# Mutating a minibinder against a TonB-dependent receptor domain

The target is a TonB-dependent receptor domain-containing protein from Pseudomonadota.

Target sequence: MIAAYTYLDTTVQADTDPAVVGKRVAAVPRHLASLWLDYTVARPGLRGLKVGGGVRYVGRSAGDNVNTFDVPAVVLFDLGLSYDLGVERPALKGGRVAAHVNNLFDRTYVSSCFSAGGCFYGTRLTVTGDVSYRW

Starting binder: GLLREHMKQPGSVKLTIEYTRQVDPNDPNGDLTTYSFTLRLYRADDDDDDHDDVLVYEDTYTLPNNPSEEEAARALVAFLQQFL

Folding the sequences together gives this model.
Amino acid sequence: MIAAYTYLDTTVQADTDPAVVGKRVAAVPRHLASLWLDYTVARPGLRGLKVGGGVRYVGRSAGDNVNTFDVPAVVLFDLGLSYDLGVERPALKGGRVAAHVNNLFDRTYVSSCFSAGGCFYGTRLTVTGDVSYRW
Amino acid sequence: GLLREHMKQPGSVKLTIEYTRQVDPNDPNGDLTTYSFTLRLYRADDDDDDHDDVLVYEDTYTLPNNPSEEEAARALVAFLQQFL
Repeated sequence: MIAAYTYLDTTVQADTDPAVVGKRVAAVPRHLASLWLDYTVARPGLRGLKVGGGVRYVGRSAGDNVNTFDVPAVVLFDLGLSYDLGVERPALKGGRVAAHVNNLFDRTYVSSCFSAGGCFYGTRLTVTGDVSYRW
Repeated sequence: GLLREHMKQPGSVKLTIEYTRQVDPNDPNGDLTTYSFTLRLYRADDDDDDHDDVLVYEDTYTLPNNPSEEEAARALVAFLQQFL
């Protein structure tokens, strides 16, 4: 199990523009959390297989430096698997395959804004496959 | 092909295919989506256990229009053939 939490306090202490003093810096969420769980399969015939799932929380953030609106929080789910080919098949030692899914439910969300006209969408569904070999 | 050239030397290789959906930045409703495939080839030397894999090749193909499954499959195959 891997768990992470980050708290960020980005309140402006001094600035030549008095409207931003005491305000939070835009595009910085206060709370970030994630949890990843994985399982190494011990079943004969499947040794070398790892499967995993995770959740990521990105807390709300200010949408501008004068804090007139917020970007909503988002929760994203991810999946992963990997297989070490050499565990059950020694002739394939050094070989590995893996697959990952990010944003499993294909959520459309705003990841950050620096102003009302300066917003960015987060990445939607991403699926990655890889094959590696060491010799 | 490029993959075979990198495998002729001692070390390791990793080949990655990434499929990504992204909101079209010009669509205020978030209904239009761009679809892309990215191929990456990484290499590491056996003698350098302290370094991450080095990216040695990257190419991205963005699908034109909302393709059928057959059109997307043909585009992916043609894209990979340039690499392999």

All structures and binding outcomes here are computational predictions, and none has been measured.

## 1. p.Thr16Glu and p.Arg21Pro

Q: On the binder's first strand, Thr16 grazes target Thr128, Gly129 and Asp130. Binder Arg21 forms a salt bridge with target Asp106 and backbone hydrogen bonds with Arg124 and Leu125. What do p.Thr16Glu and p.Arg21Pro do together?

A: The variant ranks worse than the starting design, which remains the parent. Pro21 rests against target Arg124 and Leu125 without the salt bridge or backbone bonds, while Glu16 packs against Thr128 and the like-charged Asp130. Proline's missing amide hydrogen and charge repulsion are both plausible causes.

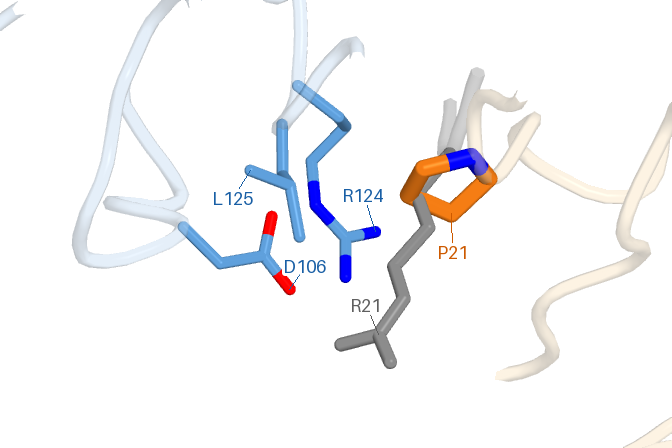
The p.Arg21Pro site, with the old side chain gray, the new one orange, and target Asp106, Arg124 and Leu125 blue. Throughout, dashed lines are the polar contacts of just the one model drawn; some don't hold up in repeat predictions, and the text doesn't count them.

## 2. p.Ser12Glu

Q: Ser12, on the binder's first strand, lies against target Arg134. How does p.Ser12Glu fare?

A: It ranks about the same, so the parent stays. Glu12 adds a salt bridge with target Arg134, perhaps offset by the cost of drawing both charges away from water.

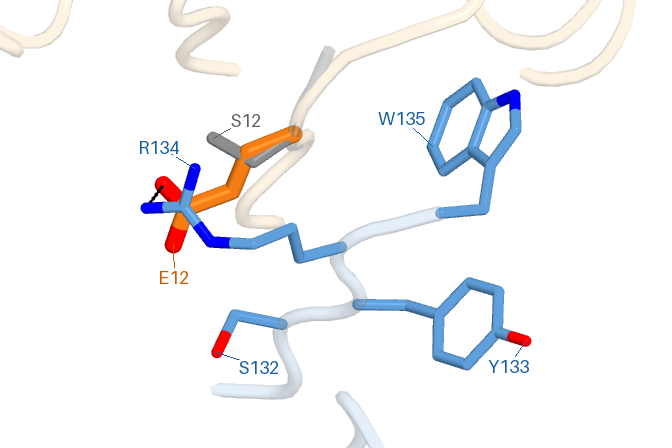
The p.Ser12Glu site beside target Ser132 through Trp135.

## 3. p.Met7Ala and p.Gln22Asp

Q: Met7, in the binder's first helix, leans on target Trp135. Gln22, on its first strand, hydrogen-bonds to target Gly122 and Thr123. What follows from p.Met7Ala with p.Gln22Asp?

A: The ranking hardly moves, and neither is kept. Ala7 only brushes target Trp135, and Asp22 loses the hydrogen bonds, suggesting that these contacts are dispensable.

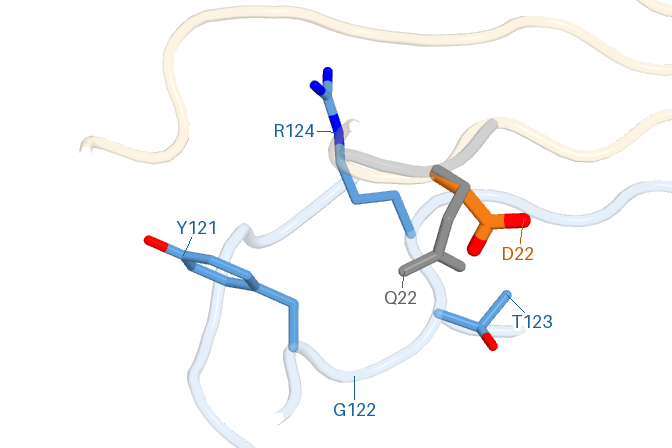
The p.Gln22Asp site with target Tyr121 through Arg124.

## 4. p.Pro28Leu

Q: Pro28, in a binder loop, just reaches target Tyr121. Does p.Pro28Leu change the ranking?

A: Not appreciably, and the parent stands. Leu28 finds no lasting contact with the target, so its hydrophobic surface probably goes unused.

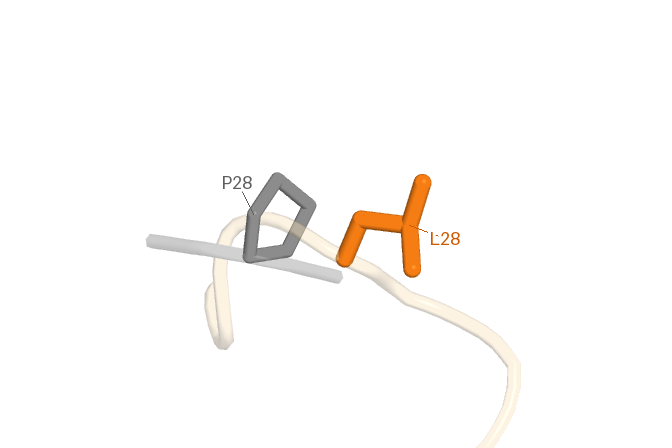
The p.Pro28Leu site, with no target residue near enough to draw.

## 5. p.Pro28Phe

Q: What about p.Pro28Phe, which puts an aromatic ring where the same proline skims target Tyr121?

A: This variant ranks level with the parent and is set aside. Phe28 also lacks a steady partner, so the position seems peripheral to the interface.

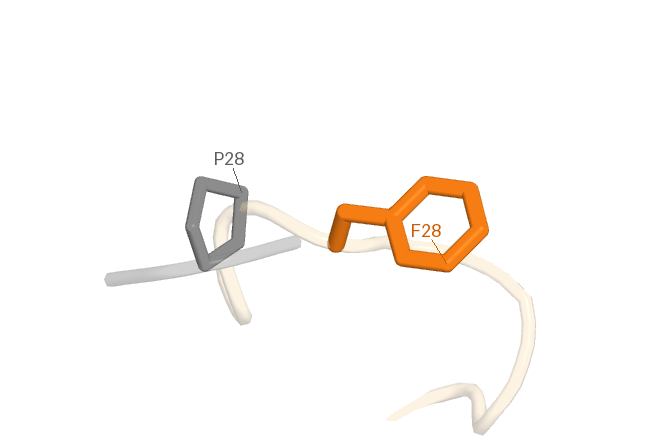
The p.Pro28Phe site, with the old binder overlaid on the new pose and no target residue close enough to show.

## 6. p.Met7Leu and p.Glu18Ser

Q: Binder Met7 contacts target Trp135, and Glu18, on the binder's first strand, sits against target Thr126. How do p.Met7Leu and p.Glu18Ser perform together?

A: They rank much like the parent, which is retained. Leu7 makes only glancing contact with target Trp135, while Ser18 touches and hydrogen-bonds to Thr128. The changes may each be minor, or they may cancel.

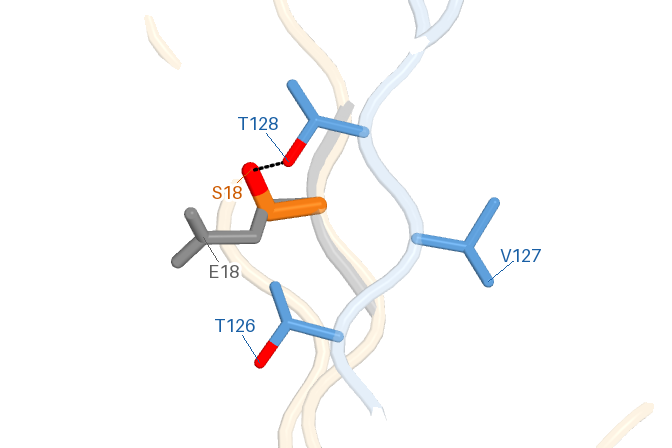
The p.Glu18Ser site with target Thr126, Val127 and Thr128.

## 7. p.Gly11Phe

Q: Gly11, early in the binder's first strand, hydrogen-bonds backbone to backbone with target Trp135. What is the effect of p.Gly11Phe?

A: The variant ranks far better and becomes the parent. Phe11 keeps the bond and packs against target Trp135. Elsewhere, binder Asp31 and Asp53 gain salt bridges with target Arg124 and Arg134, respectively, while binder Gln22 and Thr33 lose their hydrogen bonds to the target. The gain could reflect aromatic packing or this wider rearrangement.

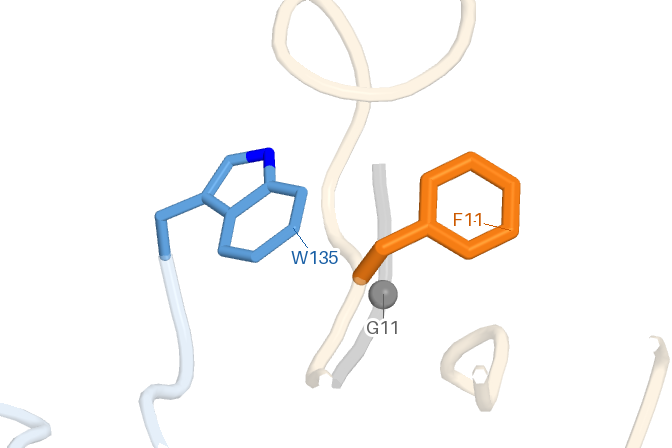
The p.Gly11Phe site next to target Trp135.

## 8. p.Glu18Arg

Q: Binder Glu18 still rests on target Thr126. What happens when p.Glu18Arg reverses its charge?

A: The ranking is essentially unchanged, and the parent keeps glutamate. Arg18 holds the contact with target Thr126 and adds a hydrogen bond to Thr128. These uncharged neighbors appear to accept either charge.

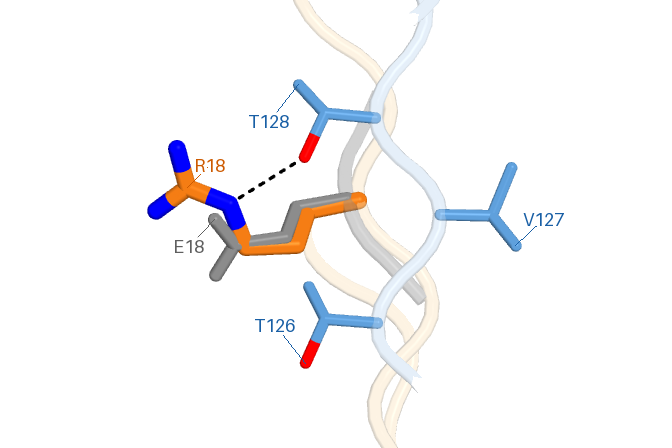
The p.Glu18Arg site alongside target Thr126 through Thr128.

## 9. p.Lys14Glu

Q: Lys14, on the binder's first strand, lies across target Asp130 and Ser132. Where does p.Lys14Glu rank?

A: About even with the parent, so it is not adopted. Glu14 still meets target Ser132 but brings a like charge near Asp130. Water may screen the repulsion.

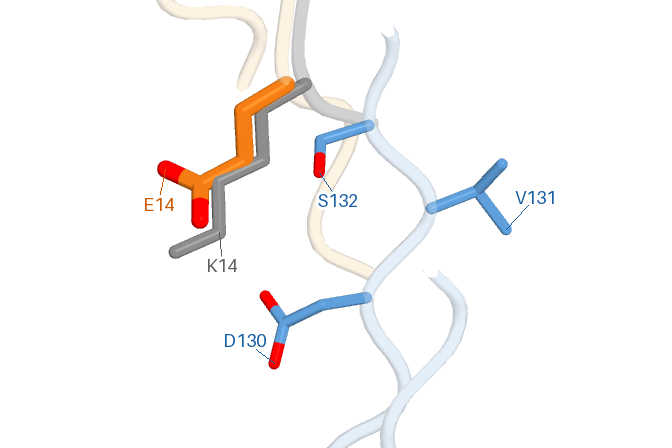
The p.Lys14Glu site with target Asp130, Val131 and Ser132.

## 10. p.Phe11Gly and p.Glu18Arg

Q: Binder Phe11 has both side-chain contact and a backbone bond with target Trp135, and binder Glu18 touches Thr126. What comes of combining p.Phe11Gly and p.Glu18Arg?

A: The pair ranks better, giving a new parent. Gly11 retains the backbone bond, Arg18 rests on target Thr126, and binder His6 now packs against Trp135, possibly standing in for the lost ring. Phenylalanine is evidently not required. Since p.Glu18Arg is neutral alongside Phe11, its effect may depend on the surrounding sequence.

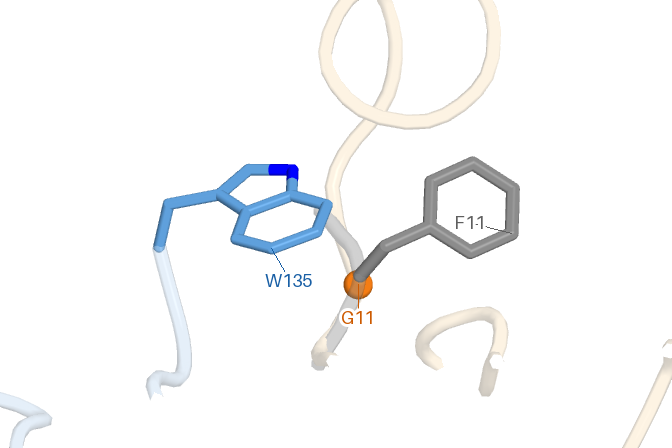
The p.Phe11Gly site next to target Trp135.

## 11. p.Tyr19Ile and p.Val23Asn

Q: Tyr19, on the binder's first strand, pairs its backbone with target Val127. Val23, in the following loop, nestles against target Tyr121 and Arg124. How do p.Tyr19Ile and p.Val23Asn fare?

A: Together they rank worse, and both are dropped. Ile19 keeps the pairing, while Asn23 touches target Tyr121 and hydrogen-bonds to Arg124. Other hydrogen bonds appear nearby, but binder Arg21 loses its backbone bond to target Arg124 and its packing against Asp106, and binder His6 leaves Trp135. These losses may outweigh the gains, though neither mutation can be singled out.

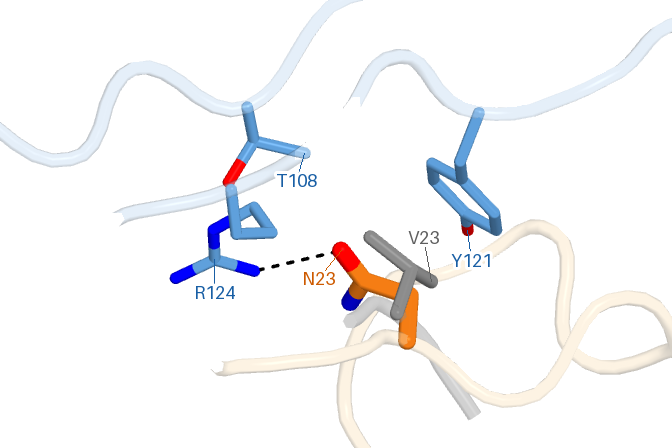
The p.Val23Asn site among target Thr108, Tyr121 and Arg124.

## 12. p.His6Phe and p.Asp50Pro

Q: His6, in the binder's first helix, leans on target Trp135, whereas binder loop residue Asp50 has no stable target contact. What do p.His6Phe and p.Asp50Pro bring?

A: A similar ranking, leaving the parent in place. Phe6 stays against target Trp135 and Pro50 reaches Arg134, a contact that apparently adds little.

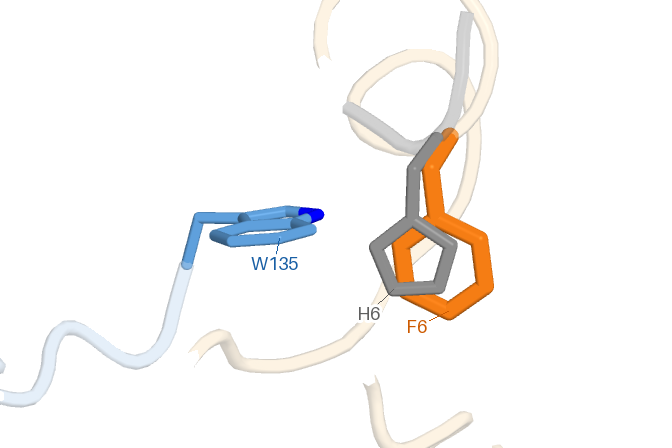
The p.His6Phe site in the double variant, with target Trp135.

## 13. p.Asp31Val

Q: Binder loop residue Asp31 forms a salt bridge with target Arg124. How does the design respond to p.Asp31Val?

A: It ranks roughly as before, and the parent carries on. Val31 loses the bridge and scarcely reaches target Arg124, which suggests that this charge pair is not essential.

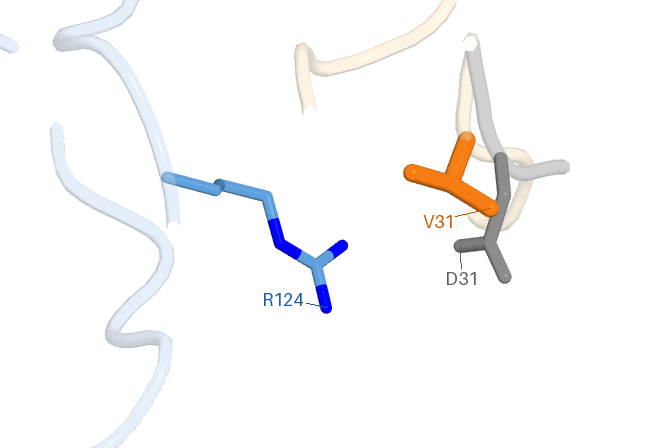
The p.Asp31Val site near target Arg124.

## 14. p.His6Phe

Q: With binder His6 against target Trp135, what does p.His6Phe do alone?

A: The ranking holds steady, and histidine stays. Phe6 contacts the same tryptophan, so either ring seems to serve.

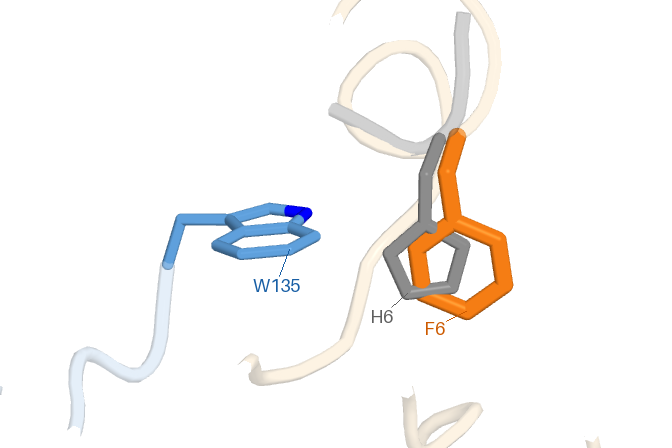
The lone p.His6Phe mutation beside target Trp135.

## 15. p.Ile17Val

Q: Ile17, midway along the binder's first strand, hydrogen-bonds to the backbone of target Gly129. What results from shortening it with p.Ile17Val?

A: Variant and parent rank alike, and the parent is kept. Val17 preserves the backbone bond, probably because both beta-branched residues suit a strand.

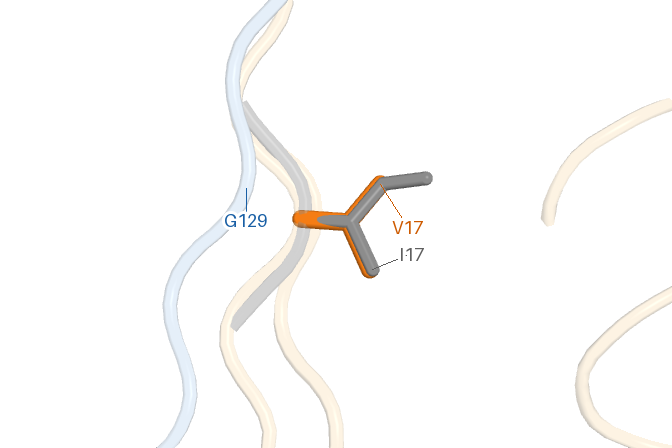
The p.Ile17Val site with target Gly129.

## 16. p.Met7Arg

Q: Met7 meets target Trp135 from the binder's first helix. Where does p.Met7Arg leave the design?

A: At about the same rank, so methionine remains. Arg7 also lies against target Trp135, its long side chain plausibly supplying a comparable surface.

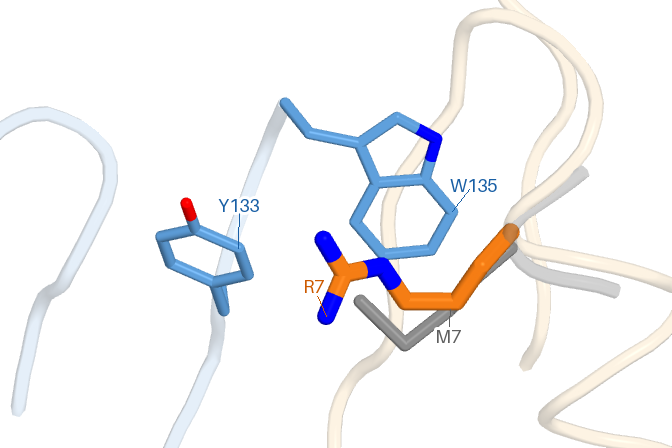
The p.Met7Arg site with target Tyr133 and Trp135.

## The best design and what the target favors

The best design is variant 10: GLLREHMKQPGSVKLTIRYTRQVDPNDPNGDLTTYSFTLRLYRADDDDDDHDDVLVYEDTYTLPNNPSEEEAARALVAFLQQFL

It ranks far better than the start, with a confidently predicted interface. Because position 11 returns to glycine, the only net mutation is p.Glu18Arg. Both the old and new side chains rest on target Thr126, so local contacts do not explain so large a gain.

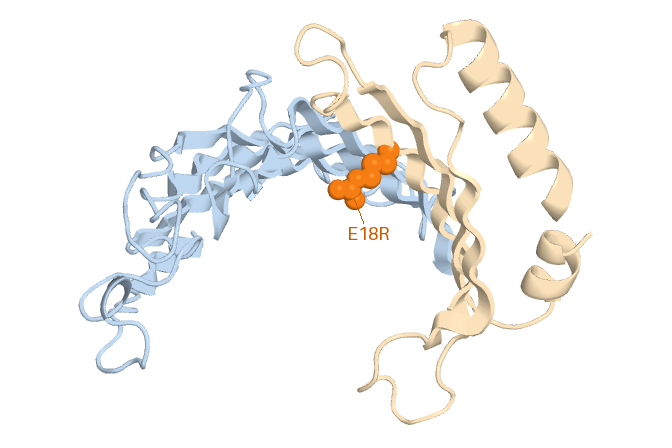
The final complex, with the target pale blue, the binder pale orange and the p.Glu18Arg side chain as orange spheres.

The predictions favor a binder strand paired along target Arg124 through Trp135, held by the backbones of binder positions 11, 13, 15, 17, 19 and 21. The best design has valine, leucine, isoleucine and tyrosine at 13, 15, 17 and 19, and valine also serves at 17. Arginine is favored at 18 when 11 is glycine, and phenylalanine at 11 when 18 is glutamate.

At one end, both improved designs place a ring against target Trp135, from binder position 11 or 6, while position 7 tolerates varied side chains. At the other, the predictions favor keeping binder Arg21, paired with target Asp106, and the small hydrophobic Val23, against target Tyr121 and Arg124.

Adding a salt bridge at binder position 12, removing one at 31 or enlarging residue 28 makes little predicted difference. The combinations to avoid are p.Thr16Glu with p.Arg21Pro and p.Tyr19Ile with p.Val23Asn, both of which disrupt the modelled backbone pairing at binder position 21.